# Minibinder designs against the putative N-acetyltransferase YsnE

The site on YsnE, a putative N-acetyltransferase from Eubacteriales, posed a mixed chemical problem. A strand edge offered backbone hydrogen bonds, while the neighbouring helix placed nonpolar surface among lysines and glutamates. A binder had to cover both without stranding polar groups away from water. All structures and binding effects here were predicted, not measured, and may be mistaken.

Target sequence: MKIAYEYVKIPNNDFVLLCSLLDEHLNDIVGGEIQRSQYLQYNLTDNIHDIVIAYEIKEGEKIPVGCGSFKRYIPEEGEGNLKETAEIKRMFIKEELRGYGIGKEILSVLENKAKEQAFRKIILETGRPLAAAMKLYMKFGFHIINNYGQYKDMNDSVCMEKKL

Starting binder: MSNIRIFLEIDYEKKIMKLRVAGKEVTIDEDKFKLDESMKKRLREALPDLSDEDFQEVLSFLRYFEK

Predicted complex (target, then binder):
Amino acid sequence: MKIAYEYVKIPNNDFVLLCSLLDEHLNDIVGGEIQRSQYLQYNLTDNIHDIVIAYEIKEGEKIPVGCGSFKRYIPEEGEGNLKETAEIKRMFIKEELRGYGIGKEILSVLENKAKEQAFRKIILETGRPLAAAMKLYMKFGFHIINNYGQYKDMNDSVCMEKKL
Amino acid sequence: MSNIRIFLEIDYEKKIMKLRVAGKEVTIDEDKFKLDESMKKRLREALPDLSDEDFQEVLSFLRYFEK
Repeated sequence: MKIAYEYVKIPNNDFVLLCSLLDEHLNDIVGGEIQRSQYLQYNLTDNIHDIVIAYEIKEGEKIPVGCGSFKRYIPEEGEGNLKETAEIKRMFIKEELRGYGIGKEILSVLENKAKEQAFRKIILETGRPLAAAMKLYMKFGFHIINNYGQYKDMNDSVCMEKKL
Repeated sequence: MSNIRIFLEIDYEKKIMKLRVAGKEVTIDEDKFKLDESMKKRLREALPDLSDEDFQEVLSFLRYFEK
């Protein structure tokens, strides 16, 4: 098996494709093309400057199979403990490519990039029914925290952090 | 702001990595990779057109693949 990892600072077509695949999967659960379009547009305008894309290399062709990114988190009132924090966004691995350590490699690159930029923590949100994702994050050294930002009133959201 | 693109292909069977940056390609042994001064010099010479900032981005990206 050949896997390639690409680091880019600006969203490219492969990242947009992977984000669309993630949104299509989530929209099959939630519903509505209008919701999908709004969700996709919102995520693409989040000032993301650190992106990792994973590819499977097959017969000389690169096939996008996973991604992850981070942005600087802007703390809300009362969140002084989240100063200098990077928020992981758009973590996605195609189902058929899970279990090969691709998610761990993406997180490792993102963590190193966040450290190099003097962030003190990384944070993320994951859905409560995503037990496999939570196990990955816990193995990677994340622990559960109180929900932050937009997730404070979202009971199905689990927020996690790792000190850098 | 840098728009650097760093691409690393890993062949887990042959234990080689191919780094591609700025139209250049560098082949590295995957199983013995150390980001030591000799390797940094080799990378600098292979990627001569990168700014110092962009070169540091490449080094920071490669750090997690060090053995």

The 67-residue starting binder, the first lead, paired its first strand with the target strand around Ile3, Tyr5 and Tyr7. Its second helix lay against the target helix bearing Val109, Asn112 and Lys113. Each design was made from the current lead and compared with it; mutations always refer to the binder.

1. I10V, in the binder's first strand, was predicted to be harmful. Ile10 had made a backbone hydrogen bond with target Ile3 and rested against target Tyr5, but the valine design could not be placed reliably. Valine suits strands equally well, so the missing carbon may have been needed for packing. The lead was retained.

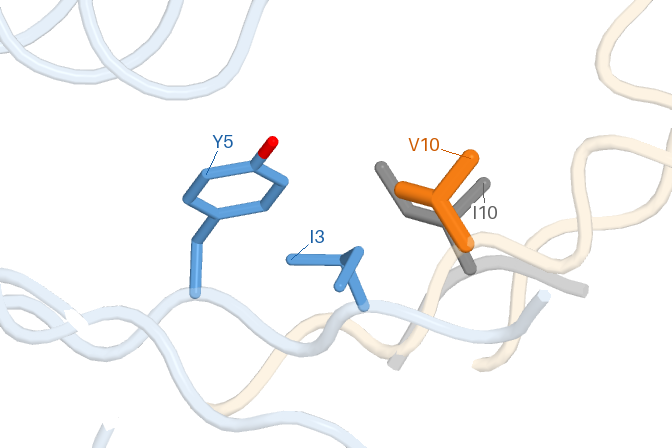
I10V beside target Ile3 and Tyr5, with the old side chain in gray, the new one in orange and target residues in blue. Each close-up shows one of several predicted models, with close polar atoms joined by dashes; a bond that most other predictions lack is treated as absent in the text.

2. F7H, in the same strand, left predicted binding about unchanged. Phe7 had covered target Ala4, Glu6, Tyr55 and Lys62. Histidine kept Ala4 and Glu6 and hydrogen-bonded to the latter, while binder Arg5 gained packing against Glu6. The polar bond may have offset the smaller area covered. The mutation was not adopted.

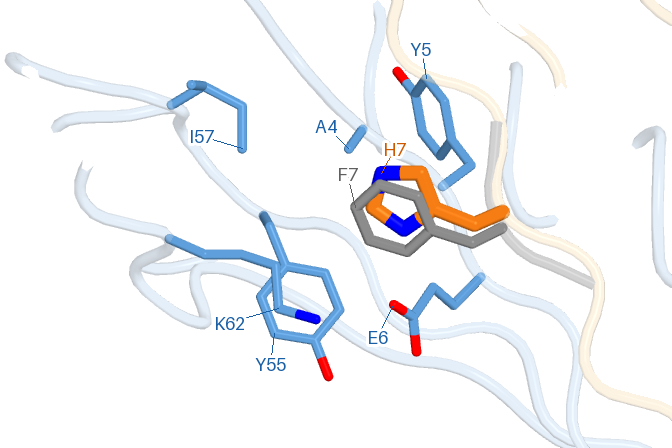
F7H with target Ala4, Glu6, Tyr55 and Lys62.

3. The strand mutations F7R and E9L made the binder less likely to bind, by the model. No dependable complex emerged. The pair removed the ring at position 7 and the charge of Glu9, which had formed a salt bridge with target Lys2 and contacted target Ile57. Either loss could have been responsible, and both mutations were dropped.

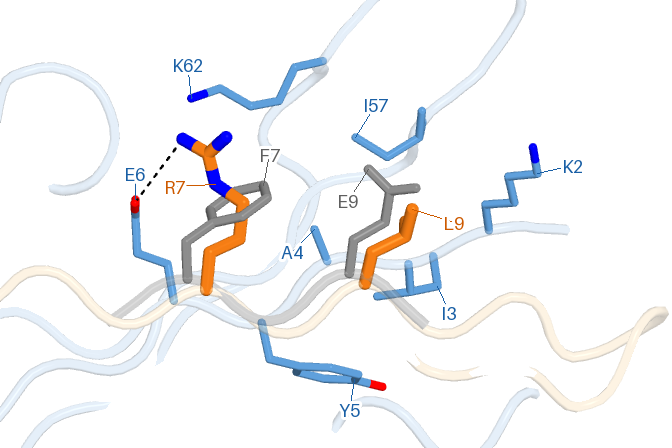
F7R and E9L near target Lys2, Ala4, Glu6, Ile57 and Lys62.

4. R5N, in the loop before the first strand, and S60V, in the second helix, were together expected to enhance affinity. Asn5 kept the contact with target Val8, giving up a salt bridge to target Glu6 but also removing a positive charge near target Lys62. Ser60 had hydrogen-bonded to target Asn112 and Lys113; valine instead lay against both and against Glu116. Elsewhere, binder Tyr12 gained a backbone bond to target Met1, and binder Tyr64 lost touch with target Val109. Less repulsion or better packing could explain the gain. This design became the current lead.

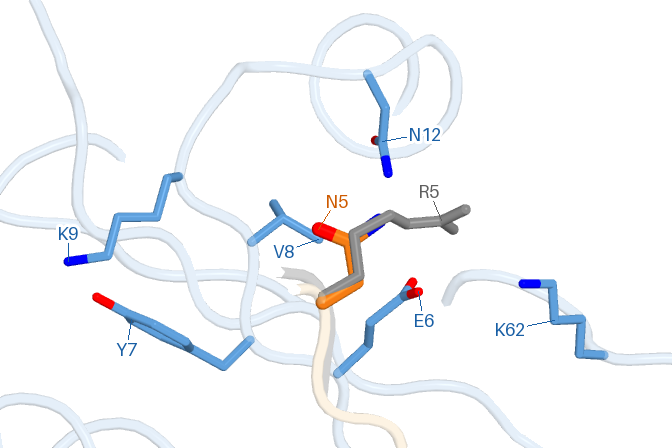
R5N among target Glu6, Val8, Lys9 and Lys62.

5. With I6M, in the first strand, predicted binding was sharply reduced. Ile6 had met target Tyr7 through both backbone and side chain, and the methionine design had no trustworthy placement. The old contacts did not explain so large an effect from another nonpolar residue. The lead stood.

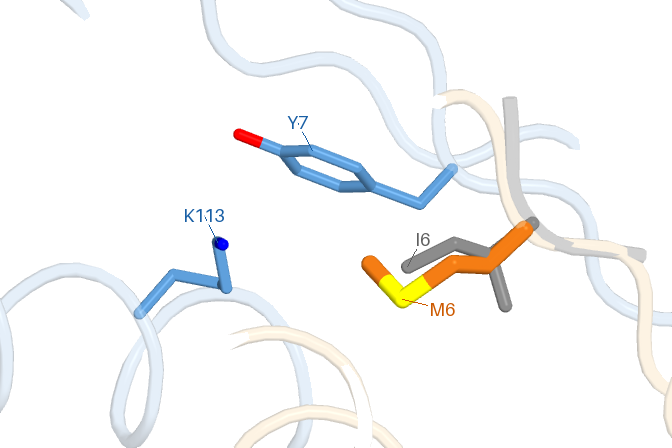
I6M near target Tyr7 and Lys113.

6. I10V, now made in the current lead, was predicted to be very harmful. Ile10 had still joined target Ile3 and Tyr5, and shortening it again left the complex unresolved. The same direction in two backgrounds suggested that the full isoleucine side chain mattered. Valine was again discarded.

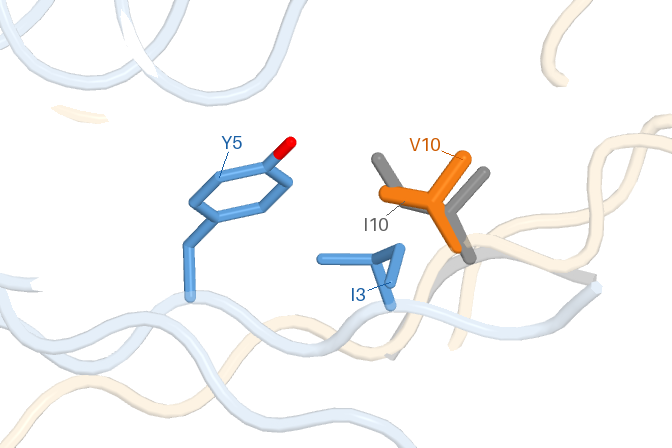
I10V next to target Ile3 and Tyr5.

7. N3I, in the binder's N-terminal loop, was predicted to be harmless but no help. Asn3 had only grazed target Lys9 and Ile10, and isoleucine grazed Lys9 alone. A nonpolar side chain apparently found little to bury at this rim. The lead was unchanged.

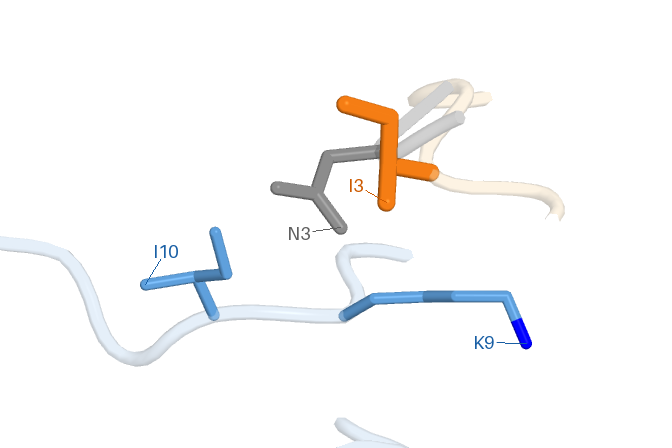
N3I beside target Lys9 and Ile10.

8. N5F in the loop and I10W in the strand were expected to reduce affinity greatly. Asn5 had contacted target Val8, and Ile10 target Ile3 and Tyr5; with the two aromatics, no reliable arrangement was found. Tryptophan may have been too bulky for position 10, although the phenylalanine could also have contributed. Neither was kept.

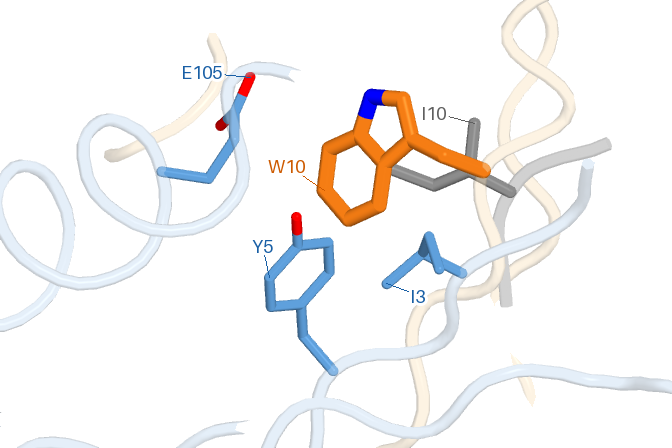
I10W with target Ile3, Tyr5 and Glu105.

9. Predicted binding was improved by I6M in the strand, E57S in the second helix and E66L in the C-terminal loop. Met6 reproduced isoleucine's contacts with target Tyr7. Ser57 kept a backbone hydrogen bond to target Lys113 but lacked glutamate's salt bridges to Lys9 and Lys113. Position 66 had no stable target contact before or after. Binder Phe65 gained target Glu105, while binder Phe61 lost target Tyr5. These contacts did not explain the improvement. Because I6M alone had fared badly, its effect evidently depended on one or both accompanying mutations. All three entered the current lead.

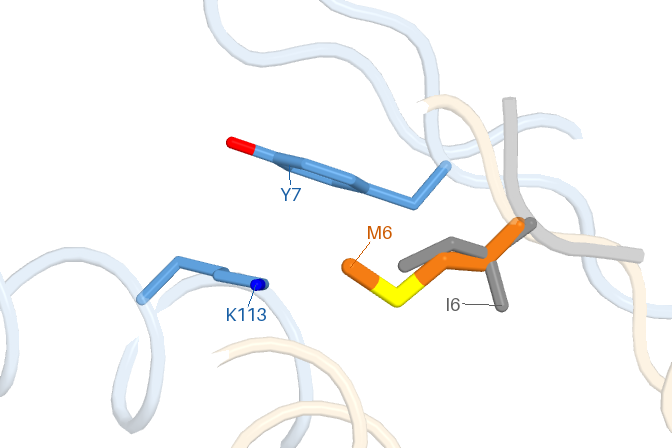
I6M alongside target Tyr7 and Lys113.

10. V60N, F61V and Y64N, all in the second helix, made the binder far less likely to bind, by the model. Val60 had touched target Asn112, Lys113 and Glu116; Phe61, target Tyr7 and Val109; and Tyr64, target Lys104, Glu105 and Ser108. The new design had no credible binding position. Shrinking one ring and introducing two amides probably stripped too much nonpolar surface from this face, though the individual effects were not separated. The lead was retained.

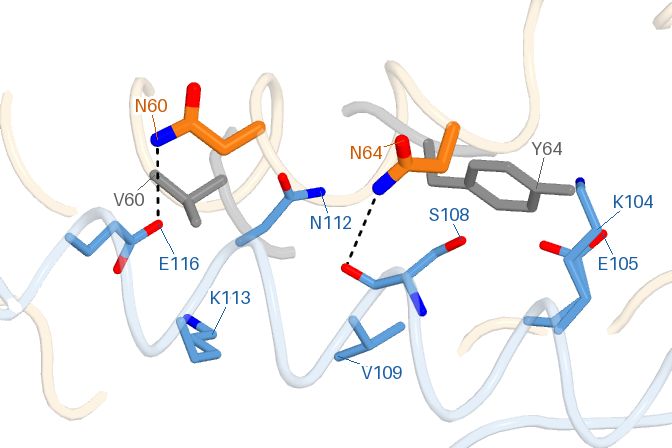
Y64N and V60N facing target Glu105, Ser108, Val109, Asn112 and Lys113.

11. S2P, near the binder's N-terminus, was expected to reduce affinity. Serine had brushed target Lys9, and proline brushed Lys9 and Glu116. Proline restricts the backbone, but these marginal contacts offered no clear explanation. Ser2 stayed.

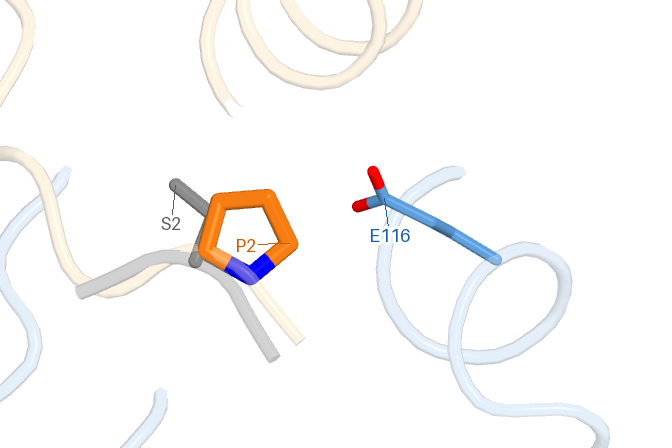
S2P near target Glu116.

12. Y64V, in the second helix, was predicted to be very helpful. Tyrosine had lain against target Lys104, Glu105 and Ser108, whereas valine sat against Ser108 and the nonpolar Val109. Binder Phe61 regained target Tyr5, although binder Tyr12 lost a hydrogen bond to target Glu105. A compact nonpolar side chain may have let the helices fit together more closely. This single mutation gave the new current lead.

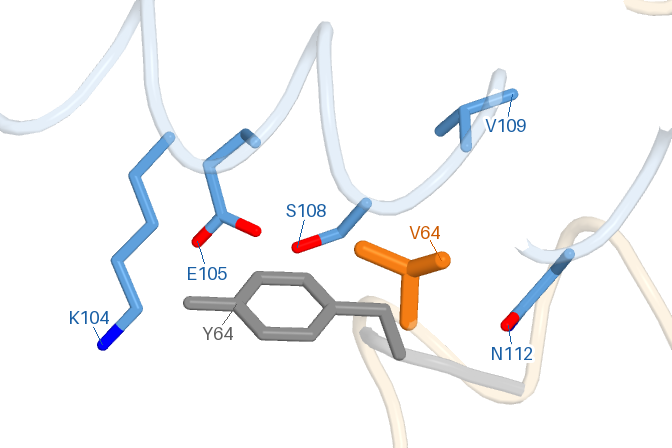
Y64V against target Lys104, Glu105, Ser108 and Val109.

13. Predicted binding was greatly reduced by the strand mutations E9K and D11S. In the current lead, Glu9 had contacted target Ile57 and Asp11 target Lys2; the new design could not be positioned with confidence. Removing two negative charges and adding a positive one near Lys2 plausibly made the electrostatics unfavorable, even though the starting salt bridges were no longer evident. Both acids were retained.

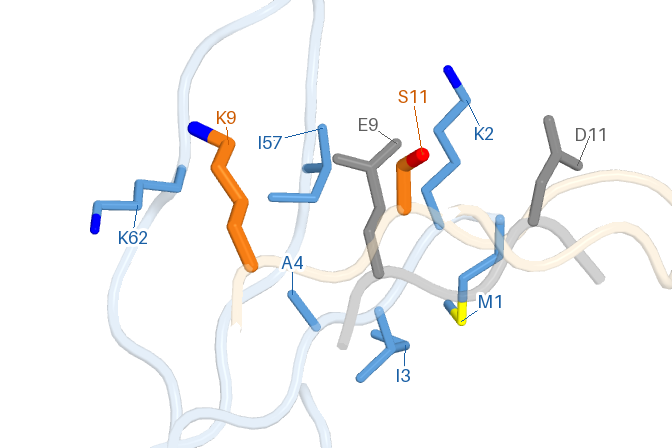
E9K and D11S, laid onto the earlier design's pose, with target Lys2, Ala4 and Ile57.

14. I10Y in the strand, with E13R in the following loop, was predicted to be strongly harmful. Tyr10 kept the backbone bond to target Ile3 but lost the contact with target Tyr5, as did binder Phe61. Binder Glu9 gained target Ala4, and position 13 only skimmed target Met1 with either side chain. Disturbed packing around Tyr5 was the likelier cause, though the charge reversal was not tested alone. The design was set aside.

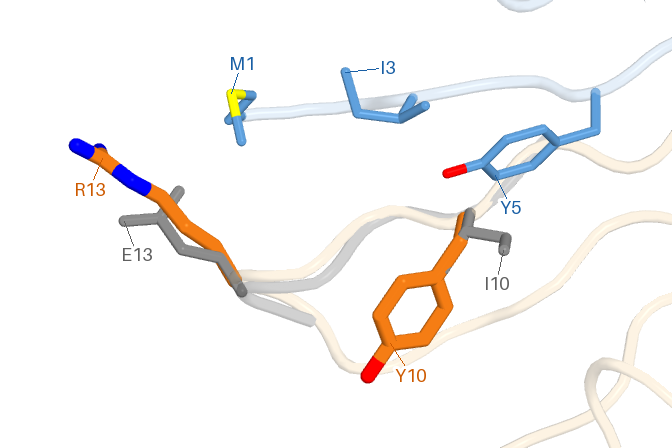
I10Y and E13R with target Met1, Ile3 and Tyr5.

15. After V60I, in the second helix, predicted binding was essentially unchanged. Isoleucine kept valine's contacts with target Asn112 and Glu116 but not Lys113, which also lost its hydrogen bond to the backbone of binder Ser57. The site seemed to accept either branched nonpolar residue. Val60 remained in the lead.

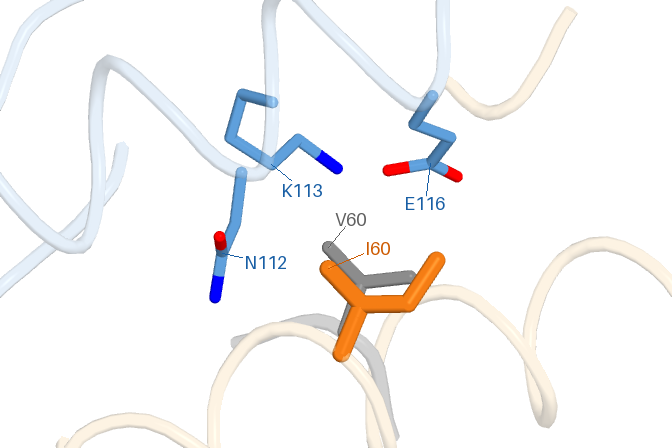
V60I facing target Asn112, Lys113 and Glu116.

16. N3L in the N-terminal loop and M6Y in the strand left the binder less likely to bind, by the model. Leu3 touched target Lys9 more fully than asparagine had. Tyr6 preserved methionine's contacts with target Tyr7 and added a hydrogen bond to target Lys113. Binder Asn5, however, lost its bond to the backbone of target Lys9, so the larger side chains may have displaced the loop. Neither mutation was carried forward.

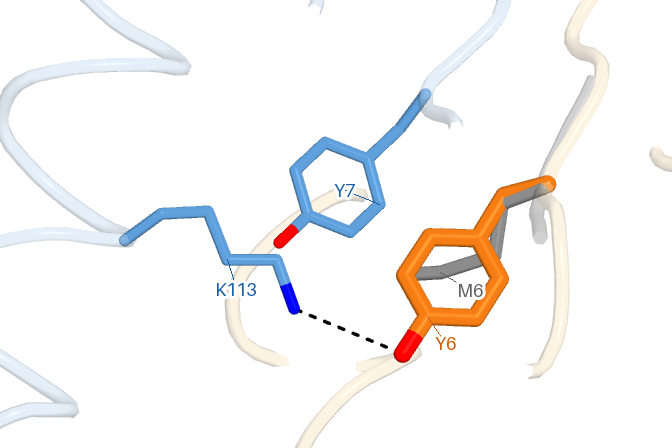
M6Y with target Tyr7 and Lys113.

17. D36V in a loop, A46Q in the first helix and R63K in the second were expected to reduce affinity. Positions 36 and 46 had no lasting target contact in either design, and Lys63 lost only arginine's faint contact with target Asn112. The interface gave little explanation; an effect on the binder's own fold was possible. The lead stood.

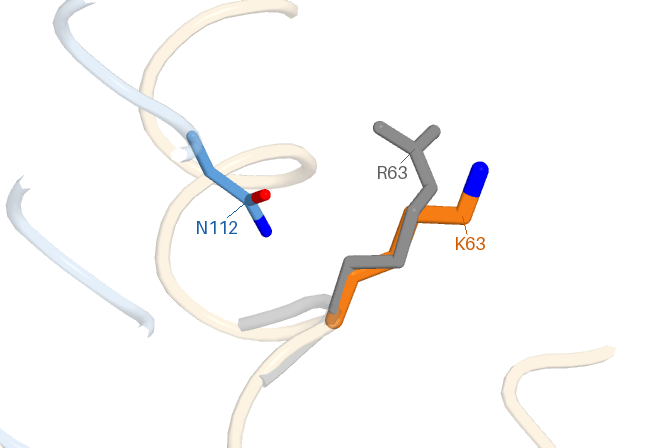
R63K near target Asn112.

18. S2N and Y12H in the loops, with I10P in the strand, were predicted to be severely harmful. No convincing complex was obtained. Ser2 had been marginal, but Tyr12 had bonded to the backbone of target Met1 and rested against target Ile3. Ile10 had paired with Ile3 and contacted target Tyr5. Proline lacks a backbone NH and distorts strands, making it the leading suspect, although it was not isolated. None was adopted.

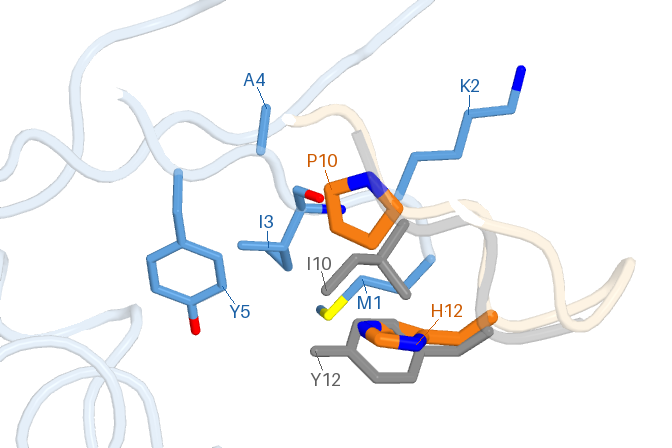
I10P and Y12H, laid onto the earlier design's pose, with target Met1, Ile3 and Tyr5.

Design 12 was the best overall, carrying R5N, I6M, E57S, S60V, Y64V and E66L. Its interface was modelled with confidence, and its predicted binding was much improved over the start.

Final binder: MSNINMFLEIDYEKKIMKLRVAGKEVTIDEDKFKLDESMKKRLREALPDLSDEDFQSVLVFLRVFLK

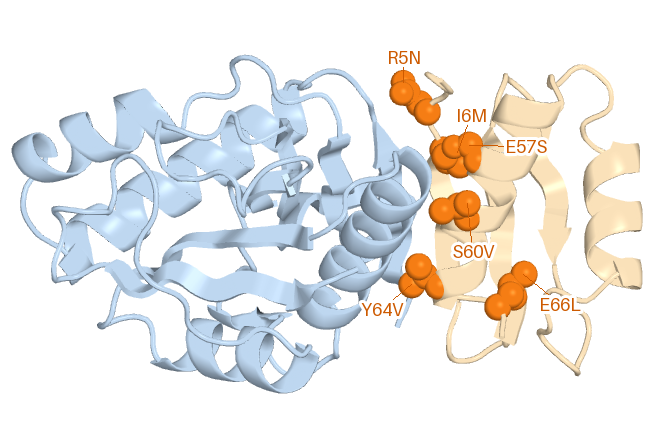
The final complex, with the target in pale blue, the binder in pale orange and side chains that differ from the start as orange spheres.

The predictions favored a binder whose positions 6, 8, 10 and 12 paired through the backbone with target Tyr7, Tyr5, Ile3 and Met1. Isoleucine was preferred at position 10, against target Tyr5, since every design replacing it fared worse. Position 7 accepted phenylalanine or histidine over target Ala4 and Glu6, and acids were favored at 9 and 11, near target Lys2. Neutral Asn5 and Ser57 appeared in improved designs, though neither was tested alone, and Met6 was acceptable only with accompanying mutations.

On the helix, the predictions favored a nonpolar face: valine or isoleucine at 60, and phenylalanines at 61 and 65 over target Tyr5 and Val109. The clearest gain came from compact valine at 64, against target Ser108 and Val109. They argued against shrinking or enlarging position 10, placing proline in the strand, bringing positive charge near target Lys2, and making the helix face broadly polar.